# Side-chain swaps in a minibinder against thiamine-phosphate synthase

The starting design is a 65-residue, three-helix minibinder that sits against the helices and tail at the C-terminal end of thiamine-phosphate synthase from the Bacteroidota/Chlorobiota group. All structures and effects on binding described here come from computational prediction, not from laboratory experiments.

Target sequence: MISKLQYITQDIPDRTHAELAGEACLHGISWVQFRSKLLKGDDLIKSALDVKNICTYYKSIFIINDYVRLAKEIKADGVHLGKSDITPIEARKILGSGFLIGGTANTFEDILSLHEQGVDYIGLGPFRFTETKKNLSPILGIDGYKEIVSKCREHEIDIPIIAIGGIIESDVEEIMQTGVYGIAVSSVITNSSNKKKTVASLHATMNTMNTLLRNIKF

Starting design: SKEELKDEIIDAIKKIFEANPGATPEGFEEAKEAVKDAVEVSDISIIERMLRSVRRILEEVKRSQ

A model of the two together, with the target as the first chain:
């Protein structure tokens, strides 16, 4: 069963992805996505292996962003696929039934497509504007998440939805109130001056909202 | 203070559970412990936002009655 809090690694000057993953896992993260825009070739493979070894030590789930064949080769726990990557159906053919496959969604229609393709979880975003891309997706905000989660319930889609995109600590209680399964974060943990406190606070806030919502109807 | 905010959150949760026919004493104790844990580790601004959210949930539960 996947955690409710995913940490995504970053390309940070003077820091390795393994250092970031190790610090996160040391302080309570059990679900890590390796994501690099800058590393290539052997450097990418070595970095992914180092993060995998960290995750193995801490018994954390290890997800690779984009690189399906690498994930198979180094026996990651799964992959996360963006819209320009191979499809979940094609990834499943390469990986088999033993791997987790996550997919990116920006709309309810994206979720319908990913659901039909049999993904294990959905990264739904962006909550807030993140770094610049050539074609920016509209932000969802709290109301966007509420609407999409409601539509998922109406269609009996119960795949875990993970909110993502520019989330900071003060957003978490409202995001969880929308009914999403969990959140994915990067900078809020990476840049924290007290990662132990930050991770503990994120978990506690998410647990409080989840516990409350689980015990009420409507 | 964080202690005052904790008491207000727990009071609001109690009212939510009293208004919800599916609620159980075990669920309330679980929620109360989760709030205590959150107050212990979080900055006061996070706890203030939590109170606001819980009060909003209480209003929604009352309207759905």
């Amino acid at each position: 069963m996947i955690s409710k809090l995913q940490y995504i690694t970053q390309d940070i000057p003077d820091r390795t992805h393994a250092e970031l993953a190790g610090e996160a896992c040391l302080h309570g993260i059990s679900w890590v996505q390796f994501r690099s825009k800058l590393l290539k070739g052997d450097d990418l493979i070595k970095s992914a292996l180092d993060v995998k070894n960290i995750c193995t030590y801490y018994k954390s789930i290890f997800i690779i962003n984009d690189y399906v064949r690498l994930a198979k080769e180094i026996k990651a726990d799964g992959v996360h696929l963006g819209k320009s990557d191979i499809t979940p159906i094609e990834a499943r053919k390469i990986l088999g039934s033993g791997f987790l496959i996550g997919g990116t969604a920006n709309t309810f229609e994206d979720i319908l497509s990913l659901h039909e393709q049999g993904v294990d979880y959905i990264g739904l975003g962006p909550f807030r504007f993140t770094e610049t891309k050539k074609n920016l997706s509209p932000i969802l905000g709290i109301d966007g998440y509420k609407e999409i989660v409601s539509k998922c319930r109406e269609h009996e889609i119960d795949i875990p939805i993970i909110a993502i995109g520019g989330i900071i600590e003060s957003d978490v209680e409202e995001i969880m109130q929308t009914g999403v399964y969990g959140i994915a974060v990067s900078s809020v943990i990476t840049n924290s001056s007290n990662k132990k406190k930050t991770v503990a606070s994120l978990h506690a806030t998410m647990n409080t909202m989840n516990t409350l919502l689980r015990n009420i109807k409507f | 203070s964080k202690e005052e905010l904790k008491d207000e959150i727990i009071d609001a949760i109690k009212k939510i559970f009293e208004a919800n026919p599916g609620a159980t004493p075990e669920g309330f104790e679980e929620a109360k412990e989760a709030v205590k844990d959150a107050v212990e580790v979080s900055d006061i601004s996070i706890i203030e936002r939590m109170l606001r959210s819980v009060r909003r949930i209480l209003e929604e539960v009352k309207r759905s009655q």

Below, residues numbered up to 65 are the binder's, and higher numbers are the target's. On binder helix 1 and the following loop, I13, I16, F17 and N20 cover target residues L212, N215 and I216. Helix 2 follows the target's last helix, with A34 on T208, A38 on A204 and V41 on A200 and S201, flanked by salt bridges from E30 to R214 and D43 to K197. On helix 3, I46 meets E169 and S170, R49 pairs with E173 and E174, M50 lies against T205 and T208, and I57 rests on Q177. Each new design is made from, and compared with, the best so far, called the incumbent.

1. N20M with A34Q, applied to the starting design, yields a looser predicted binder. M20 touches target I216 as the asparagine did. Q34 keeps the alanine's contacts with T208, reaches N207 and hydrogen-bonds to T211. These added contacts do not explain the loss, and neither swap is kept.

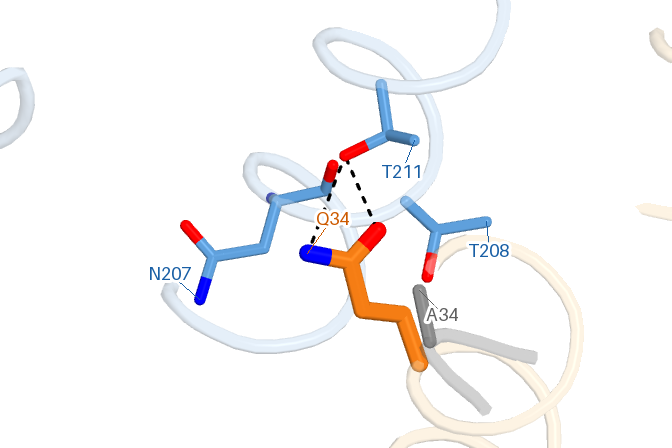
A34Q is shown with the old side chain in gray, the new one in orange and target residues N207, T208 and T211 in blue. Here and below, any dashes link polar atoms that lie close in one sampled model; the description keeps to bonds found in a majority of the models.

2. The predicted outcome of A34Q with V35F is a loss of binding. Q34 again reaches N207 and T211 but leaves T208. Where V35 only grazed T208, F35 spreads over T208, M209 and L212, while binder I13 loses L212 and M50 loses T208. The ring may displace existing contacts, although its effect is not isolated.

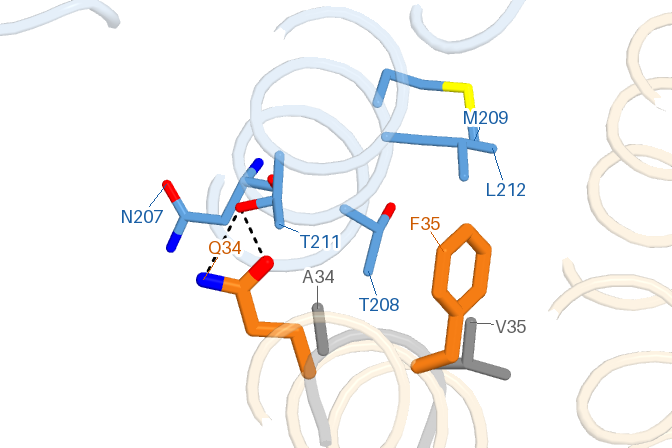
A34Q and V35F are shown with target N207, T208, M209, T211 and L212.

3. In the event of V41S, affinity is expected to decrease sharply. The valine covers target A200 and S201, whereas serine touches only A200, and a new contact between binder V61 and F218 does not compensate. The branched hydrocarbon probably seats this end of helix 2 in a way that a small polar group cannot.

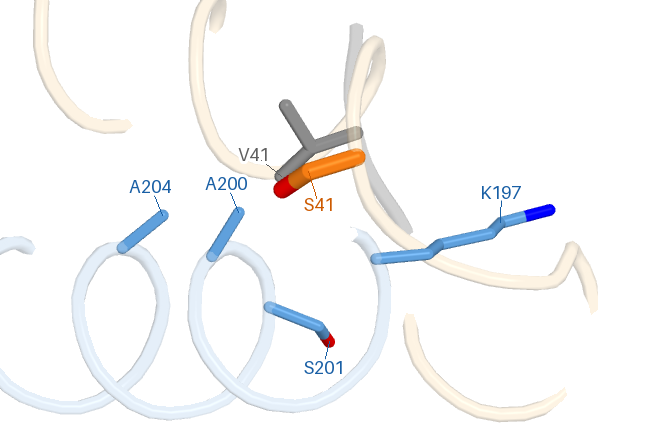
V41S is shown beside target K197, A200, S201 and A204.

4. For F17L, the computed binding is essentially unaltered. Leucine lies against target N215 as the ring did, suggesting that aromatic character is unnecessary here. Elsewhere, binder N20 gains a hydrogen bond to the K217 backbone and I16 loses L212. The incumbent is unchanged.

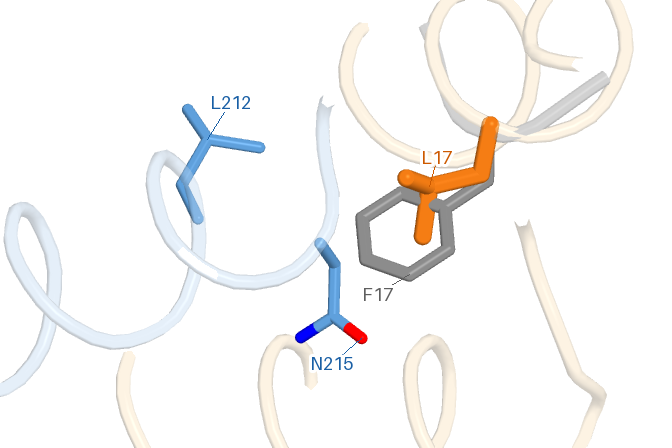
F17L is shown with target L212 and N215.

5. What G27Q with V35F does to this binder is lower its predicted affinity. Q27 hydrogen-bonds to target N215, which the glycine scarcely reached, and F35 again covers T208, M209 and L212. Contacts appear at T211 and F218, but I13 loses L212, N20 loses I216 and A34 loses its backbone hydrogen bond to T208. Both F35 designs separate I13 from L212, which hints at crowding by the ring.

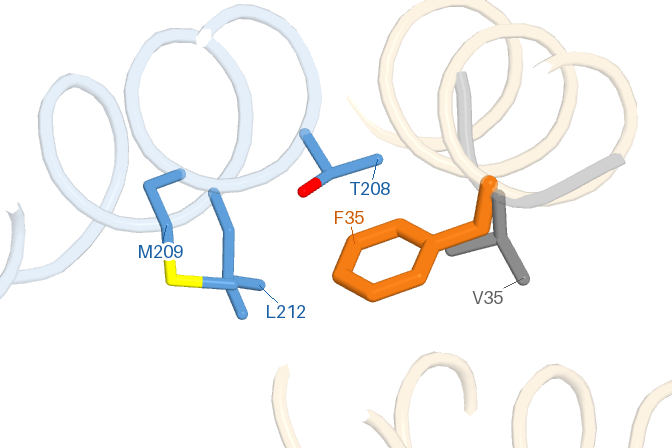
V35F is shown against target T208, M209 and L212.

6. Given F17G and A34G, the model expects roughly unaltered binding. G17 gives up target N215, and G34 keeps the backbone hydrogen bond to T208 without the methyl group's packing. Binder A38 leaves A204, while F28 settles onto L212 and N215, perhaps offsetting these losses. Neither swap is carried forward.

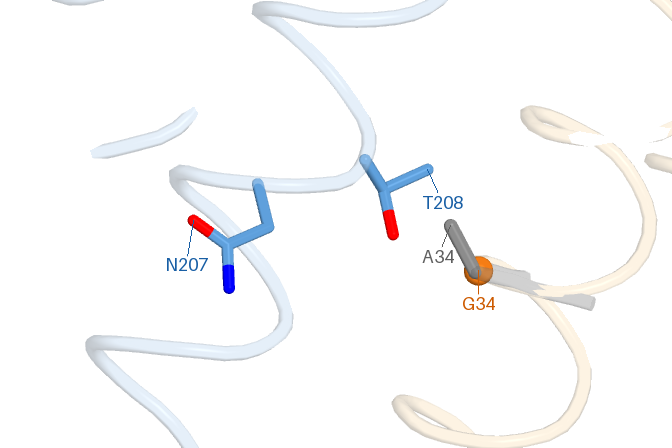
A34G is shown with target N207 and T208.

7. A34E and R49L together yield a looser binder in the prediction. E34 retains target T208 and adds N207 and a hydrogen bond to T211. L49 still touches S170 but forfeits the arginine's hydrogen bond to that residue's backbone and its salt bridges with E173 and E174. Losing a positive charge beside this acidic patch is a plausible cause, though the glutamate may contribute.

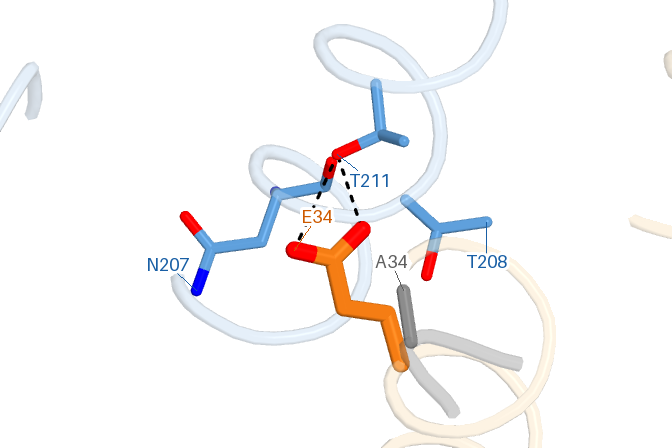
A34E is shown beside target N207, T208 and T211.

8. The modelled outcome of A38W with R49N is poorer engagement of the target. W38 extends from A204 to T205, with which it forms a hydrogen bond. N49 keeps the bond to the S170 backbone but cannot form salt bridges. Binder M50 shifts from T205 toward E173 and M209, and I16 loses L212. Either the lost charge or the bulky indole could be responsible.

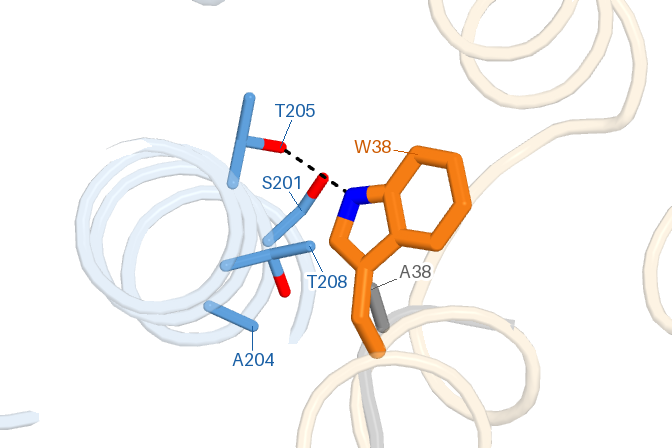
A38W is shown with target S201, A204, T205 and T208.

9. With N20T, predicted affinity stays about where it is. Threonine rests against target I216 just as asparagine did, so this loop position appears to accept either small polar residue. The incumbent keeps N20.

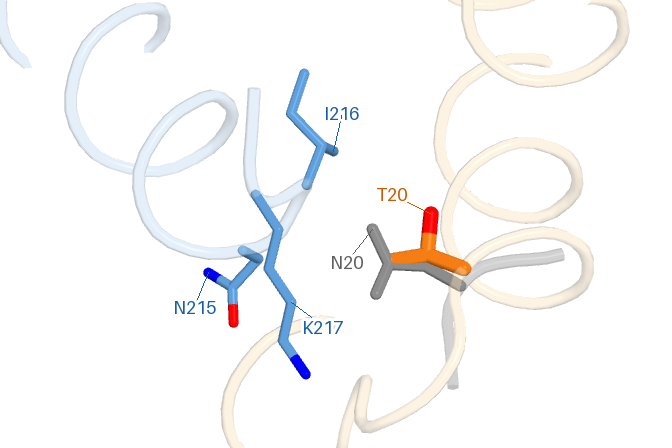
N20T is shown near target N215, I216 and K217.

10. For E60Y, the computed binding is weaker. The glutamate only brushes target Q177, whereas the tyrosine lies against the terminal F218. Pairing aromatic rings would ordinarily seem favorable, and the contacts leave this result unexplained.

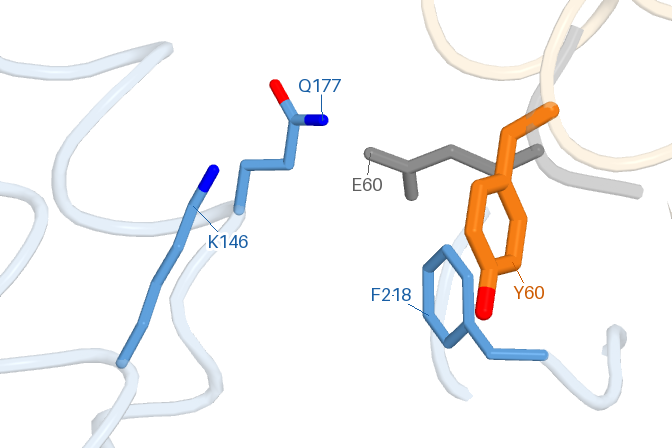
E60Y is shown with target K146, Q177 and F218.

11. The effect of V35I with E60S is to lower predicted affinity. I35 makes fuller contact with target T208, while S60 has no lasting partner. Binder I16 loses L212, and R49 loses its hydrogen bond to the S170 backbone. Together with design 10, this suggests that E60 matters more than its slight contact implies, but V35I cannot be cleared.

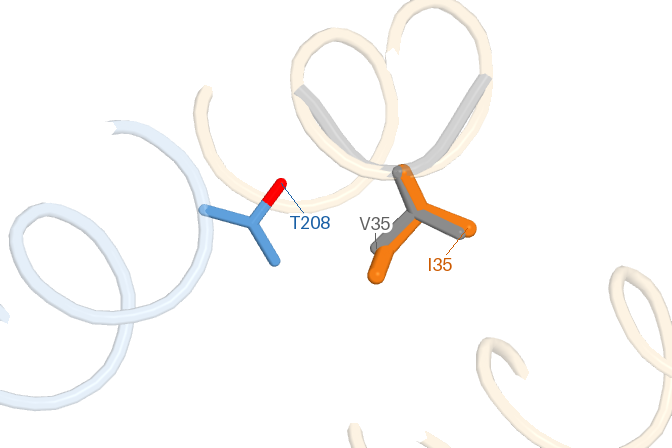
V35I is shown beside target T208.

12. Given F17S, the model expects binding much like the incumbent's. Serine drops the contact with target N215, and nothing else changes. The phenylalanine therefore seems to contribute little, but the swap offers no advantage and is not adopted.

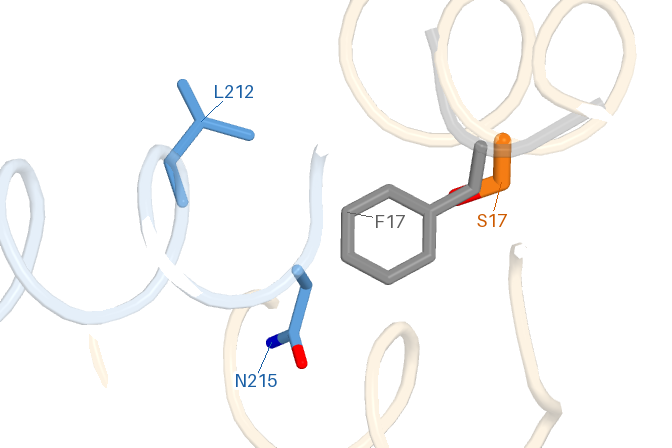
F17S is shown with target L212 and N215.

13. I57A, applied to the incumbent, yields a far looser predicted binder. The isoleucine rests on target Q177, whereas alanine only skims Q177 and L212. At the other end of helix 3, I46 loses S170 and R49 loses its hydrogen bond there. The bulk of I57 may thus help position the whole helix.

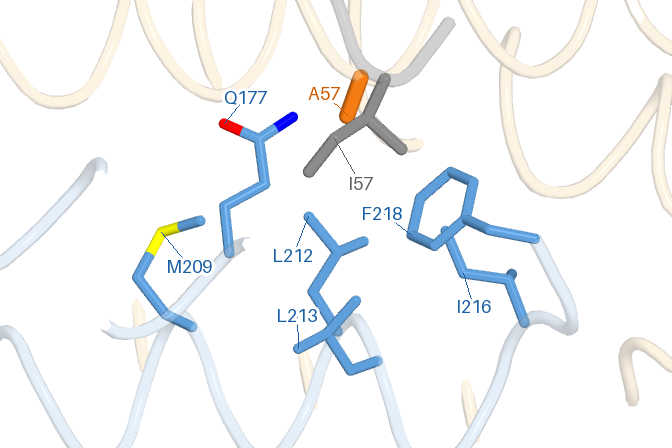
I57A is shown among target Q177, M209, L212, L213, I216 and F218.

14. The predicted outcome of I46F with R49K is a severe loss. The model can no longer place the binder reliably, so there are no new contacts to compare with those at target E169, S170, E173 and E174. The ring may be too large, or lysine may preserve arginine's charge without its reach and hydrogen-bonding geometry.

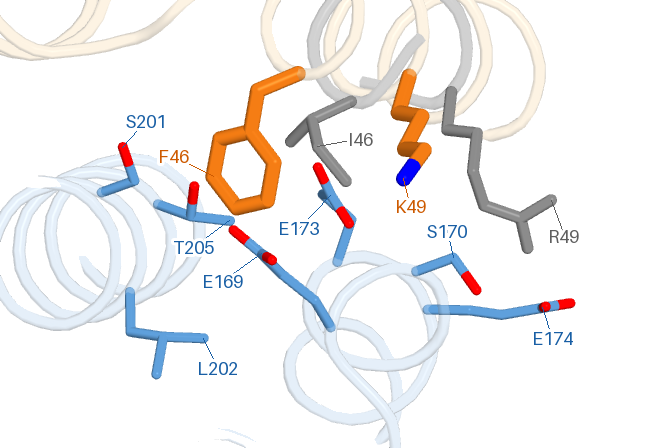
I46F and R49K are shown with target residues including E169, S170, E173 and E174.

15. In the event of F17Q with I46V, affinity is expected to increase. Q17 leaves target N215, and V46 withdraws from E169 and S170 to sit lightly near E173, S201 and T205. Binder N20 gains a hydrogen bond to the K217 backbone, the G27 backbone bonds to N215, and F28 meets L212, although V41 loses S201 and R49 its bond to S170. The smaller valine may let the binder settle differently, but neither swap is tested alone. Both pass into the new incumbent.

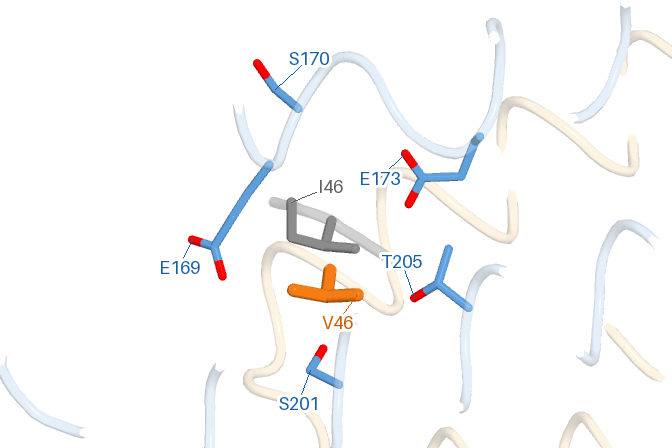
I46V is shown with target E169, S170, E173, S201 and T205.

16. For R49V, the computed binding is weaker than the new incumbent's. Valine touches target E173 but gives up the arginine's salt bridge to it and the contact with S170. Binder V46 and M50 gain contacts with E169 and E173 respectively, and S53 loses M209. This single swap supports the inference that nonpolar contact cannot replace arginine at the acidic patch, and R49 stays.

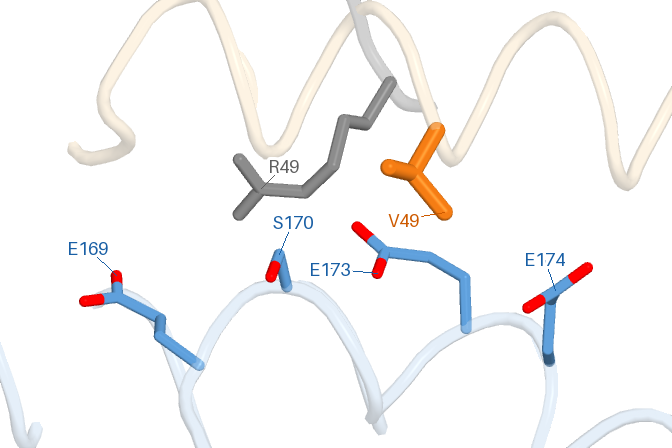
R49V is shown beside target E169, S170, E173 and E174.

17. What A38L does to this binder is raise its predicted affinity. Alanine reaches only target A204, while leucine spans A204 and T205, probably filling spare room between the helices. Binder M50 gains M209 and N20 bonds to the N215 backbone, while G27 loses its bond to N215 and F28 leaves L212 and N215. L38 joins Q17 and V46 in the incumbent.

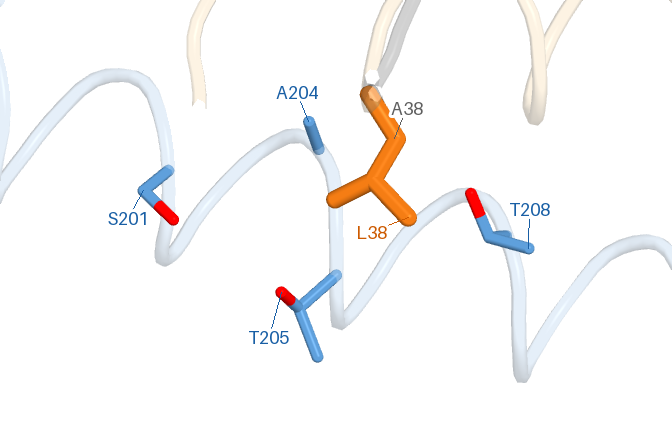
A38L is shown against target S201, A204, T205 and T208.

18. Given L38I and S53K, the model expects greatly diminished binding. In the incumbent, L38 covers target A204 and T205 and S53 touches E173, but after the swaps the binder's placement is uncertain. Isoleucine branches closer to the backbone and may fit poorly, or lysine may be too long for its site despite the nearby acid. Neither swap is kept.

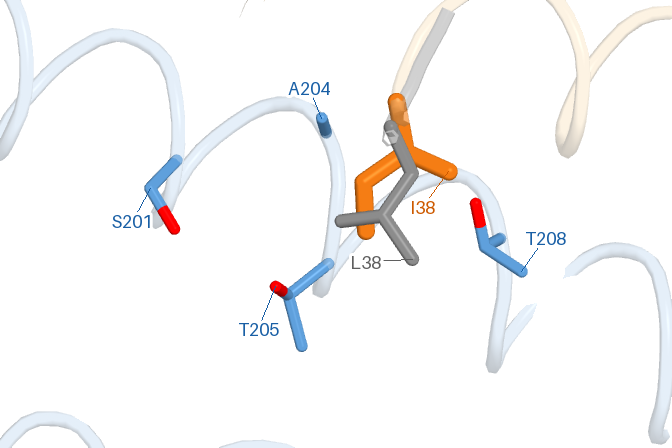
L38I is shown with target S201, A204, T205 and T208.

The best design overall is design 17, which carries F17Q, A38L and I46V. It is predicted to bind far better than the starting design, and its interface is modelled with confidence.

Final design: SKEELKDEIIDAIKKIQEANPGATPEGFEEAKEAVKDLVEVSDISVIERMLRSVRRILEEVKRSQ

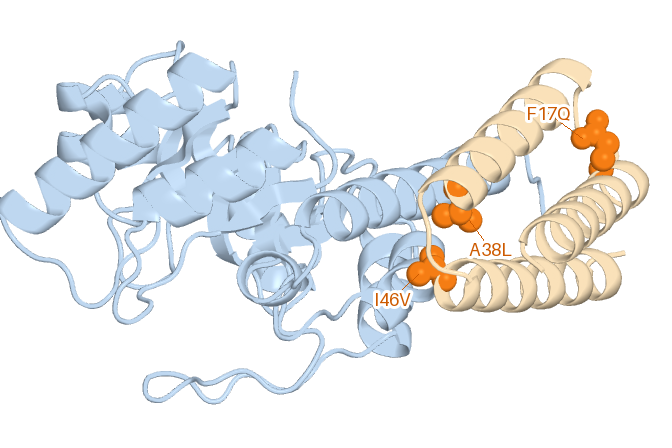
The final complex is shown with the target in pale blue, the binder in pale orange and the side chains that differ from the start as orange spheres.

For this target, the predictions favor medium-sized aliphatic side chains along the helices, together with an arginine at the acidic patch. The clearest evidence, from single swaps, supports binder L38 against target A204 and T205, V41 against A200, I57 against Q177, and R49 paired with E173. They also favor keeping E60, which in the final model hydrogen-bonds to Q177 and joins V61 and S64 around F218. Valine is favored at position 46, at least alongside Q17, while position 17 tolerates varied side chains and position 20 accepts threonine. The nonpolar contacts of I13, I16, M50 and V54 and the salt bridges of E30 and D43 also line the final interface, but are never varied.

The predictions disfavor trimming position 41 to serine or 57 to alanine, replacing R49, or placing tyrosine at 60. Less certainly, because the swaps come in pairs, they disfavor aromatic rings at 35, 38 or 46, longer polar residues at 34, and I38 combined with K53. Added contacts alone are a poor guide, since several designs gain them and are still predicted to bind more weakly.